# Reshaping a nanobody against ribosomal protein eL27

This site on eukaryotic large ribosomal subunit protein eL27 mixes greasy methionine, leucine and phenylalanine side chains with asparagines and a charged arginine. A binder has to cover the nonpolar surface while leaving the polar groups with partners or access to water.

Target sequence: MGKFMKPGKVVMVLAGRYAGRKAVIVKNIDDGTADRPYSHALVAGIDRYPRKVTAPMGKKKIAKRSKIKAFVKVYNYNHLMPTRYSVDIPLDKTVVNKDVFRDPALKSKARREAKVKFEERYKTGKNKWFFQKLRF

Starting nanobody: QWQLVESGGGLVQAGGSLRLSCTASGFPIRKVYMGWYRQTAGNEREWVAFIDREGDTVYADSVKGRFTISRDNAKNTVYLQMNSLKPEDTAVYYCAAIDFLRRGVTIYWGQGTPVTVSS

Modelled complex:
């Protein structure tokens, strides 16, 4: 099969505020909904990437450089570019879902959940490509 | 000045094959992601296939196993080999160069090459 917009797939944002950012599919909606009658997806992505850390760095510097600013947003599939990469970062779907956009407090909580889980994964050293800013 | 020029479109019977080409001028494709999109009347363009700078590919479900995207950096050209064509593949096919920048994304589009698949 070709590229699937399935949960865990890493995508690149092509338009809007977060253009050029990497994100992961949280929920794909291939057939659309009544209010969005087109293929779309909820993503959680990286707005501010963590900085490199090295073995000689002290604990405070490592902690500061490992911080991540996350975002959550719904995109039309046409604004997402799929990649070959996938991640298995366990985001709590009761916290990170489409209903959060109705309430700023819920959206903030969803961003925080994504931030926490991304930072935990980054500190393990896994999924390095996802946490690297795409530069040319 | 950058430019993308598609070629290879045309009329083909169902089950047939076509090879689309897209040649870039004004910038080297080795530095960007390349892709093919297609558009039918009254609809938005939809992605078909992408190829990254290292040659890794991804495909839309509707074309996987039938279409192959490839790049030749020396000729500054990207290809779409389309096999086992179906009437549903009828569309205008657009080449895209996707340049990821520090402050966003720029997408360069070709003029489009029409493909008609008849029964």
């Amino acid at each position: 099969m070709g590229k699937f917009m399935k949960p865990g797939k890493v995508v690149m944002v092509l338009a809007g505020r977060y253009a050029g950012r990497k994100a992961v599919i949280v929920k794909n909606i291939d057939d659309g909904t009544a209010d969005r009658p087109y293929s779309h997806a909820l993503v959680a992505g990286i707005d501010r990437y963590p900085r490199k850390v090295t073995a000689p760095m002290g604990k405070k510097k490592i902690a500061k450089r490992s911080k991540i600013k996350a975002f959550v947003k719904v995109y039309n599939y046409n604004h997402l570019m799929p990649t070959r990469y996938s991640v298995d970062i366990p985001l709590d779907k009761t916290v990170v879902n489409k209903d959060v956009f109705r309430d700023p407090a819920l959206k903030s909580k969803a961003r925080r959940e994504a931030k926490v889980k991304f930072e935990e994964r980054y500190k393990t050293g896994k999924n390095k490509w996802f946490f690297q800013k795409l530069r040319f | 000045q950058w430019q993308l020029v598609e070629s290879g479109g045309g009329l083909v019977q169902a089950g047939g094959s076509l090879r689309l080409s897209c040649t870039a001028s004004g910038f080297p494709i080795r530095k960007v992601y390349m892709g093919w999109y297609r558009q039918t009347a009254g609809n938005e363009r939809e992605w078909v296939a992408f190829i990254d700078r290292e040659g890794d590919t991804v495909y839309a479900d509707s074309v996987k196993g039938r279409f192959t995207i490839s790049r030749d950096n020396a000729k500054n050209t990207v290809y779409l080999q389309m096999n086992s064509l179906k009437p549903e593949d009828t569309a205008v096919y657009y080449c895209a160069a996707i340049d990821f920048l520090r402050r966003g994304v720029t997408i360069y589009w070709g003029q489009g090459t029409p493909v008609t698949v008849s029964s």

All structures and effects here come from structure prediction, with no binding measured. Numbering runs sequentially along each chain rather than following an antibody scheme.

In the starting design, our first baseline, Phe100 in the binder's CDR3 loop rests against target Met12, Leu14, Gly20, Met81 and Leu134. In CDR2, Phe50 covers target Met81 and Pro82, and Asp56 forms a salt bridge with target Arg84. The framework hydrogen-bonds to target Asn76 and Asn78. Every mutation is in the binder, and each mutant is compared with the baseline, the best design so far.

## Glycine in place of Arg53, valine in place of Gly104

This mutant is predicted to bind far worse. Arg53 only grazes target Arg135 and Phe136, as Gly104 does target Ala19. The mutant cannot be placed reliably, so altered loop shape is only a guess at the cause.

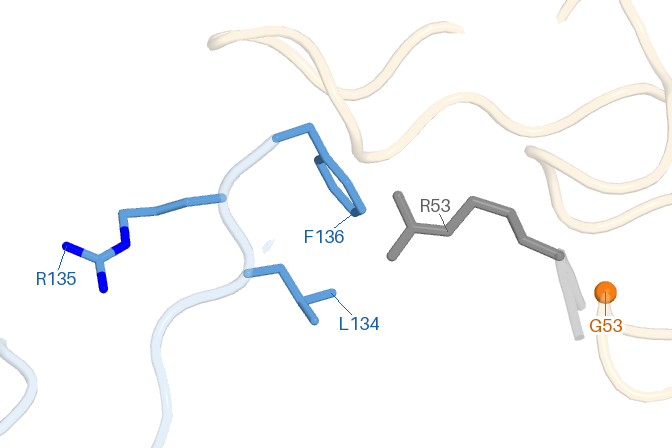
Glycine in place of Arg53 near target Arg135 and Phe136, with the old side chain gray, the new orange and the target blue. Only one of the repeated predictions is pictured each time, with dashes for its possible hydrogen bonds; some don't hold up in repeat predictions, and the text doesn't count them.

## Tyrosine in place of Asp56, serine in place of Leu101

These mutations are expected to help, and both enter the baseline. Tyr56 lies against target Arg84 without the old salt bridge, which binder Asp52 now supplies. The arginine may benefit from having both a ring and an acid nearby. Binder Trp47 also gains contacts with target Met5 and Asn78, while position 101 remains peripheral.

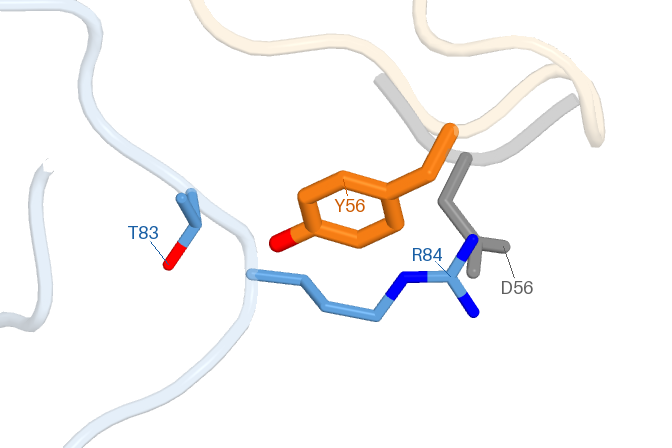
Tyrosine in place of Asp56, beside target Thr83 and Arg84.

## Leucine in place of Phe50, methionine in place of Gly104

The pair is predicted to be severely damaging. No dependable complex emerges, so losing the ring over target Met81 and Pro82 cannot be separated from adding bulk near target Ala19.

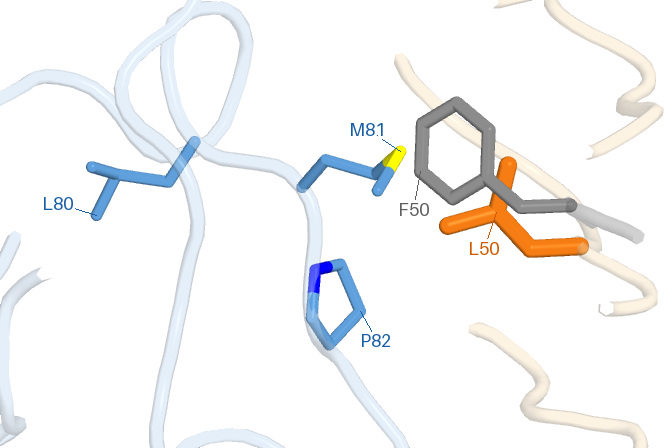
Leucine in place of Phe50, near target Met81 and Pro82.

## Proline in place of Phe50, lysine in place of Arg102

This combination is predicted to be tolerated, leaving the baseline unchanged. Proline keeps contact with target Met81 and Pro82, and Lys102 meets target Phe136 more fully than arginine does. An aromatic ring at 50 appears dispensable in this setting.

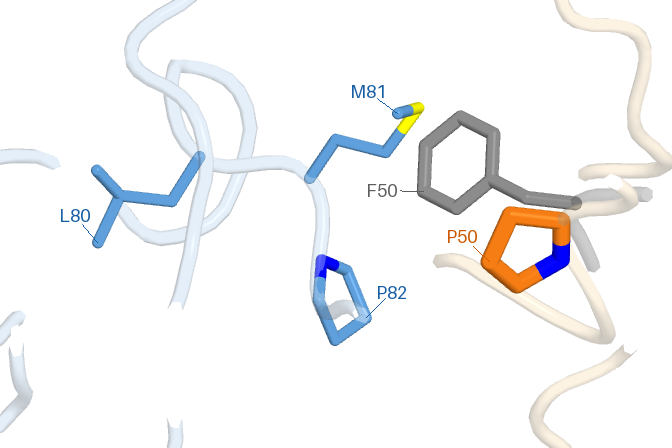
Proline in place of Phe50, near target Met81 and Pro82.

## Tyrosine in place of both Val58 and Val105

A much weaker binder is expected. Val58 touches target Phe4 and Pro82, and Val105 touches target Leu14 and Ala19. Tyrosine may crowd either spot, but the mutant's placement is too uncertain to tell.

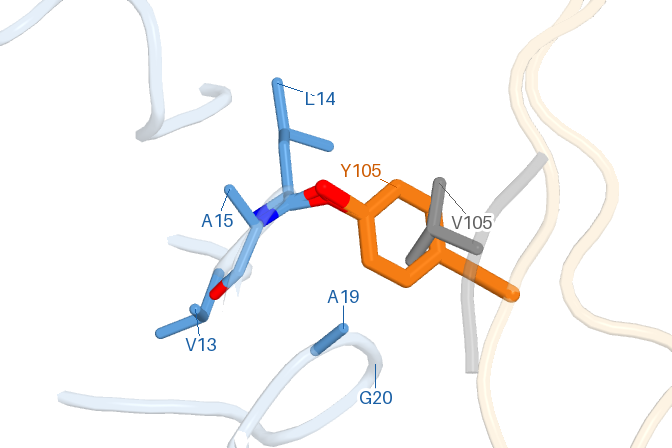
Tyrosine in place of Val105, near target Leu14 and Ala19.

## Threonine in place of Pro28, aspartate in place of Tyr56

Together these are predicted to diminish binding. Position 28 makes no lasting contact either way. Asp56 regains its salt bridge to target Arg84, but binder Asp52 and Glu54 lose theirs, apparently a poor trade.

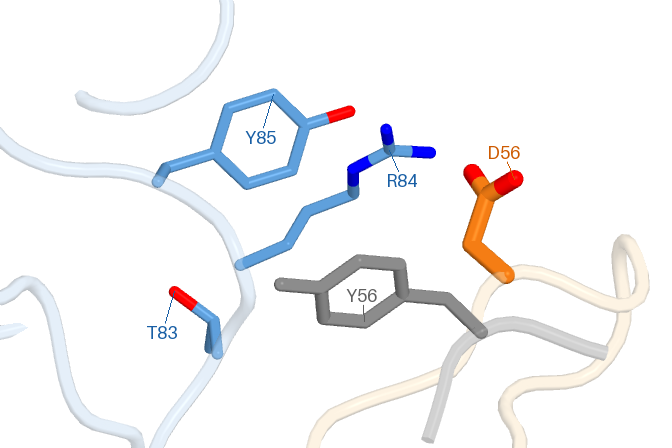
Aspartate in place of Tyr56, beside target Arg84 and Tyr85.

## Aspartate in place of Tyr56, arginine in place of Asp99

This pairing is also expected to hurt. Asp56 again pairs with target Arg84, while binder Arg45 and Trp47 lose backbone hydrogen bonds to target Asn78. Neither residue at 99 steadily touches the target. Removing Tyr56, as in the previous mutant, is the likelier cause.

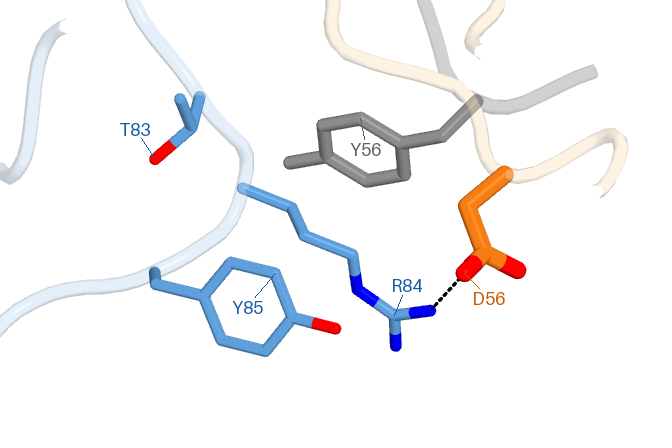
Aspartate in place of Tyr56, beside target Thr83 and Arg84.

## Tryptophan in place of Tyr56, proline in place of Val58

The mutant is predicted to bind better and becomes the baseline. Where tyrosine reaches only target Arg84, the broader indole also spans Phe4, Pro82 and Thr83. Pro58 keeps valine's contacts with target Phe4 and Pro82, and binder Tyr59 joins in on that phenylalanine. Wider coverage plausibly explains the gain, though proline may also steady the backbone.

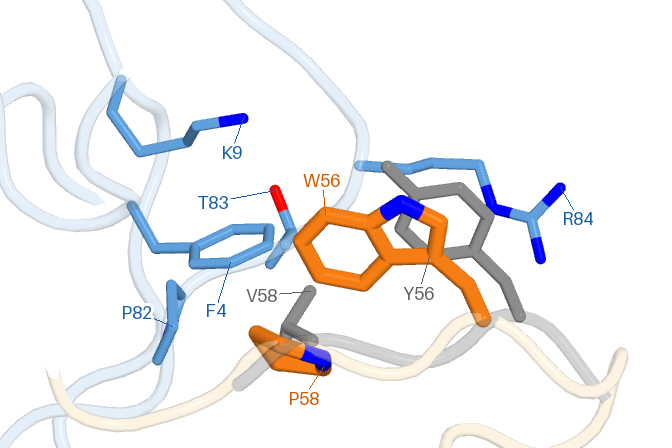
Tryptophan in place of Tyr56 and proline in place of Val58, with target Phe4, Pro82 and Arg84.

## Tryptophan in place of Phe50, glycine in place of Trp56

These mutations are predicted to diminish binding sharply. Trp50 still covers target Met81 and Pro82, but Gly56 leaves only a glancing contact with target Arg84. Losing the indole's footprint at 56 probably matters, as may lost framework hydrogen bonds to target Asn76 and Asn78.

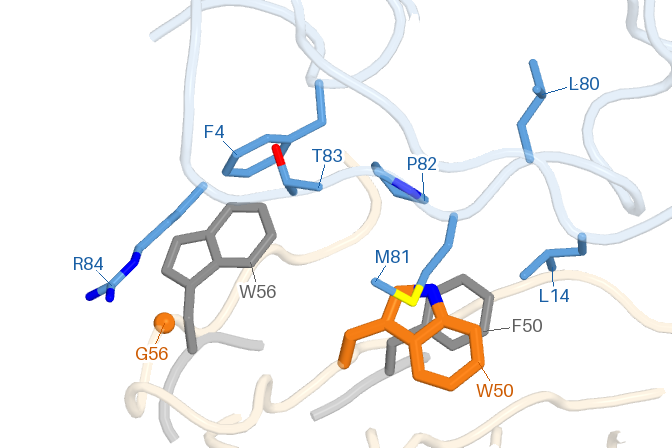
Tryptophan in place of Phe50 and glycine in place of Trp56, with target Met81, Pro82 and Arg84.

## Proline in place of Tyr59, glutamine in place of Arg102

This is expected to be a weaker binder. Position 59 still touches target Phe4, and 102 still touches target Phe136, so these contacts explain little. Binder Lys64 loses its hold on target Met1 and Gly2, perhaps because proline shifts the nearby backbone.

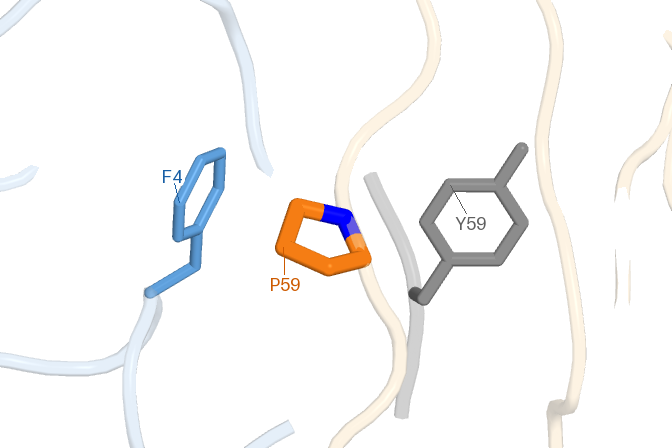
Proline in place of Tyr59, beside target Phe4.

## Tyrosine in place of Phe100, glycine in place of Ser101

Far worse binding is predicted. Tyr100 keeps most of phenylalanine's contacts but loses target Phe136, and binder Tyr59 and Lys64 let go of target Phe4. The hydroxyl may suit this greasy patch poorly, or glycine may loosen the loop.

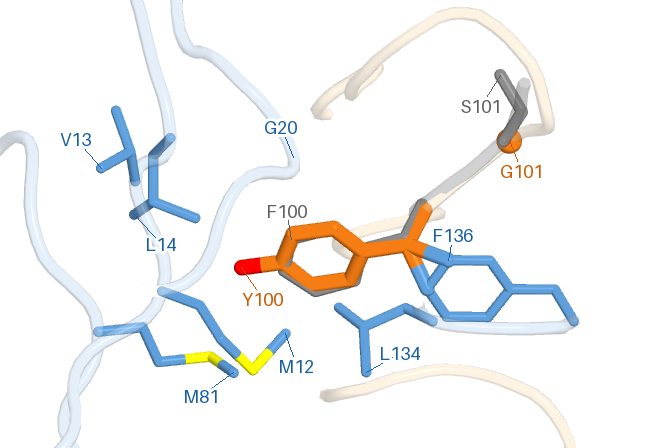
Tyrosine in place of Phe100 and glycine in place of Ser101, with target Met12, Leu14 and Phe136.

## Aspartate in place of Trp56, leucine in place of Ser101

Restoring these starting residues is expected to hurt badly. Asp56 forms a salt bridge with target Arg84 but gives up target Phe4, Pro82 and Thr83, and binder Asp52 loses its bridge. Position 101 only skims target Phe136 either way, pointing to 56 as the likely problem.

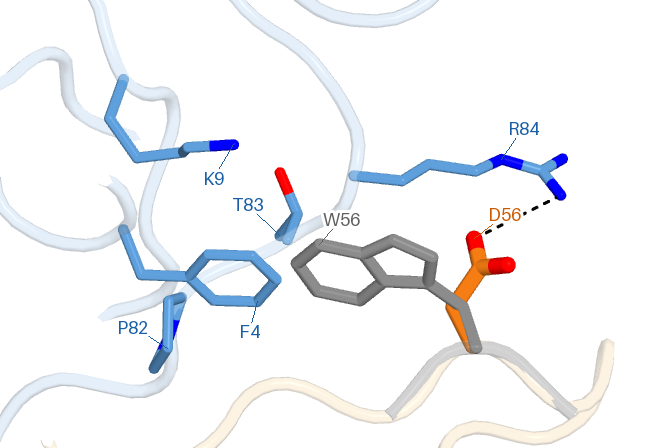
Aspartate in place of Trp56, near target Phe4, Pro82 and Arg84.

## Glutamate in place of Asp52, tryptophan in place of Pro58

This mutant is predicted to bind much worse. Glu52 has aspartate's charge yet loses the salt bridge to target Arg84, suggesting that reach matters. Trp58 adds target Thr83 and Arg84 to its contacts, but binder Trp56 loses target Phe4, as though the rings compete.

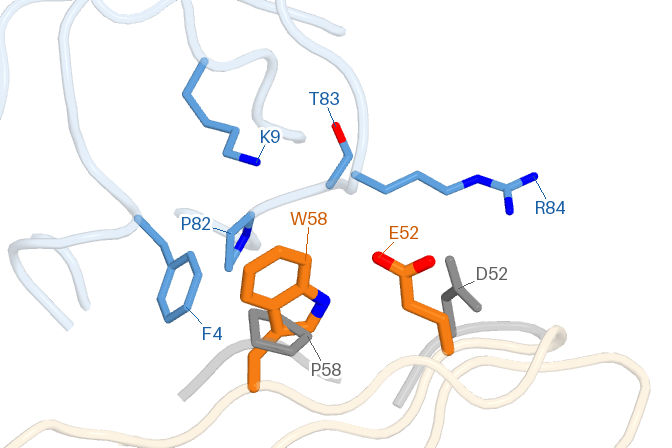
Glutamate in place of Asp52 and tryptophan in place of Pro58, with target Phe4 and Arg84.

## Tryptophan in place of both Phe100 and Arg102

The two are predicted to be highly damaging. Trp100 gains target Lys22 but leaves Leu14 and Met81, while position 102 moves from target Phe136 to Lys133. New backbone hydrogen bonds apparently cannot make up for the disturbed hydrophobic fit.

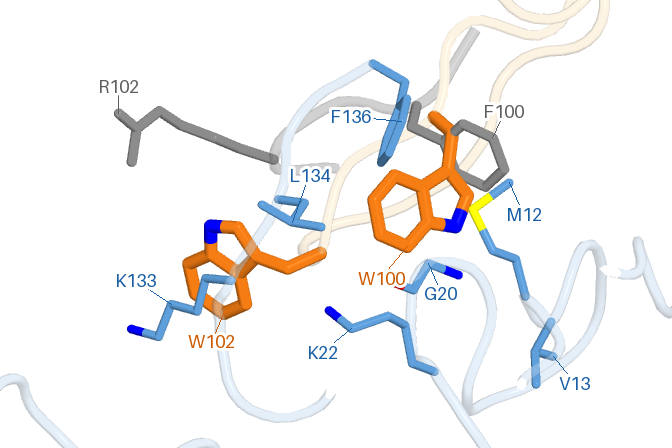
Tryptophan in place of Phe100 and Arg102, with target Met12, Lys22 and Lys133.

## Methionine in place of Phe50, tyrosine in place of Pro58

A far weaker binder is expected. Met50 keeps target Met81 but loses Pro82. Tyr58 spreads onto target Thr83 and Arg84, while binder Asp52 loses its salt bridge and binder Trp56 loses target Phe4. Again, a large ring at 58 may displace useful neighbors.

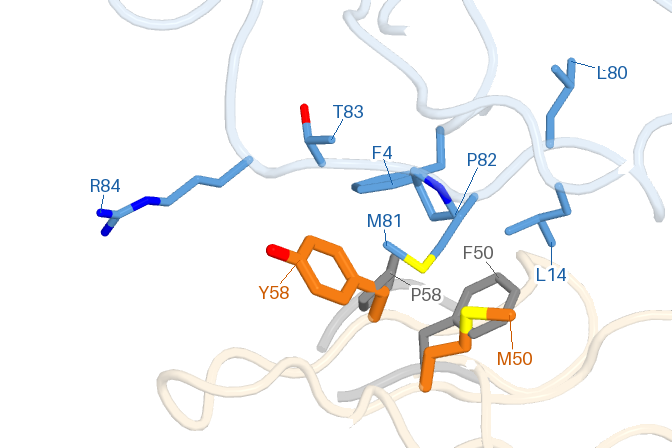
Methionine in place of Phe50 and tyrosine in place of Pro58, with target Phe4, Met81 and Pro82.

## Proline in place of Tyr33, arginine in place of Asp99

This pair is predicted to boost binding, and both join the baseline. Pro33 touches target Met81 as tyrosine does, and position 99 still lacks steady contact. The contacts do not explain the gain, and neither mutation can be credited alone.

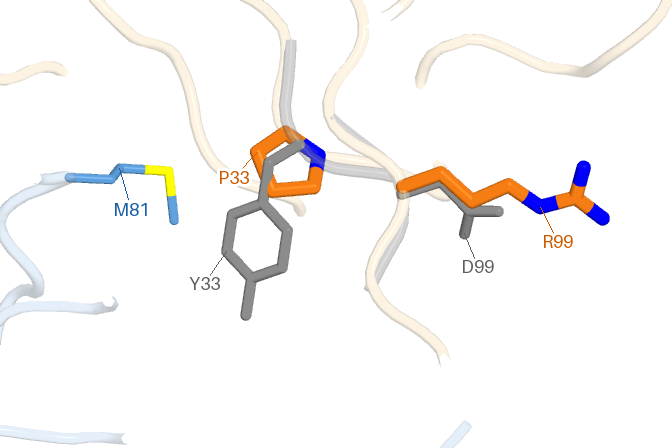
Proline in place of Tyr33 and arginine in place of Asp99, with target Met81.

## Isoleucine in place of both Phe50 and Phe100

These mutations are expected to hurt greatly. Ile50 loses target Met81, and Ile100 retains only target Met12 and Phe136. The shorter, branched side chains seem unable to cover the same surface.

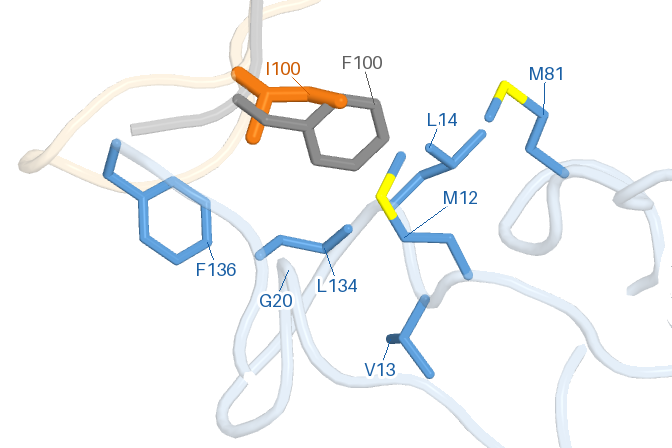
Isoleucine in place of Phe100, near target Met12, Met81 and Phe136.

## What the predictions favor

The best design carries proline in place of Tyr33, tryptophan in place of Asp56, proline in place of Val58, arginine in place of Asp99 and serine in place of Leu101. It is predicted to bind far better than the start, with a confidently modelled interface.

Final sequence: QWQLVESGGGLVQAGGSLRLSCTASGFPIRKVPMGWYRQTAGNEREWVAFIDREGWTPYADSVKGRFTISRDNAKNTVYLQMNSLKPEDTAVYYCAAIRFSRRGVTIYWGQGTPVTVSS

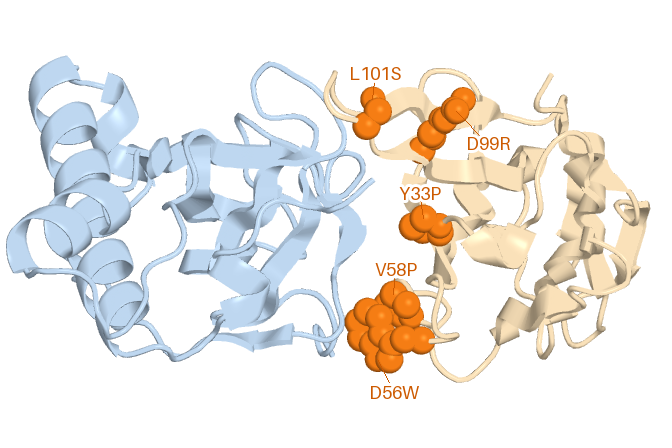
The final complex, with the target pale blue, the binder pale orange and side chains that differ from the start as orange spheres.

The predictions favor two aromatic anchors on the binder: phenylalanine at 100 for the patch around target Met12, Leu14 and Met81, and tryptophan at 56 across target Phe4, Pro82, Thr83 and Arg84. Binder Asp52 and Glu54 balance that arginine's charge. Position 58 appears best kept compact, and 50 suits a nonpolar residue covering target Met81 and Pro82, with phenylalanine retained and proline tolerated. Framework hydrogen bonds to target Asn76 and Asn78 complete the interface.

Because the mutations come in pairs, individual preferences remain inferences. The predictions argue against aspartate or glycine at 56, large rings at 58, and tyrosine, tryptophan or isoleucine at 100, even where such a change adds a new contact.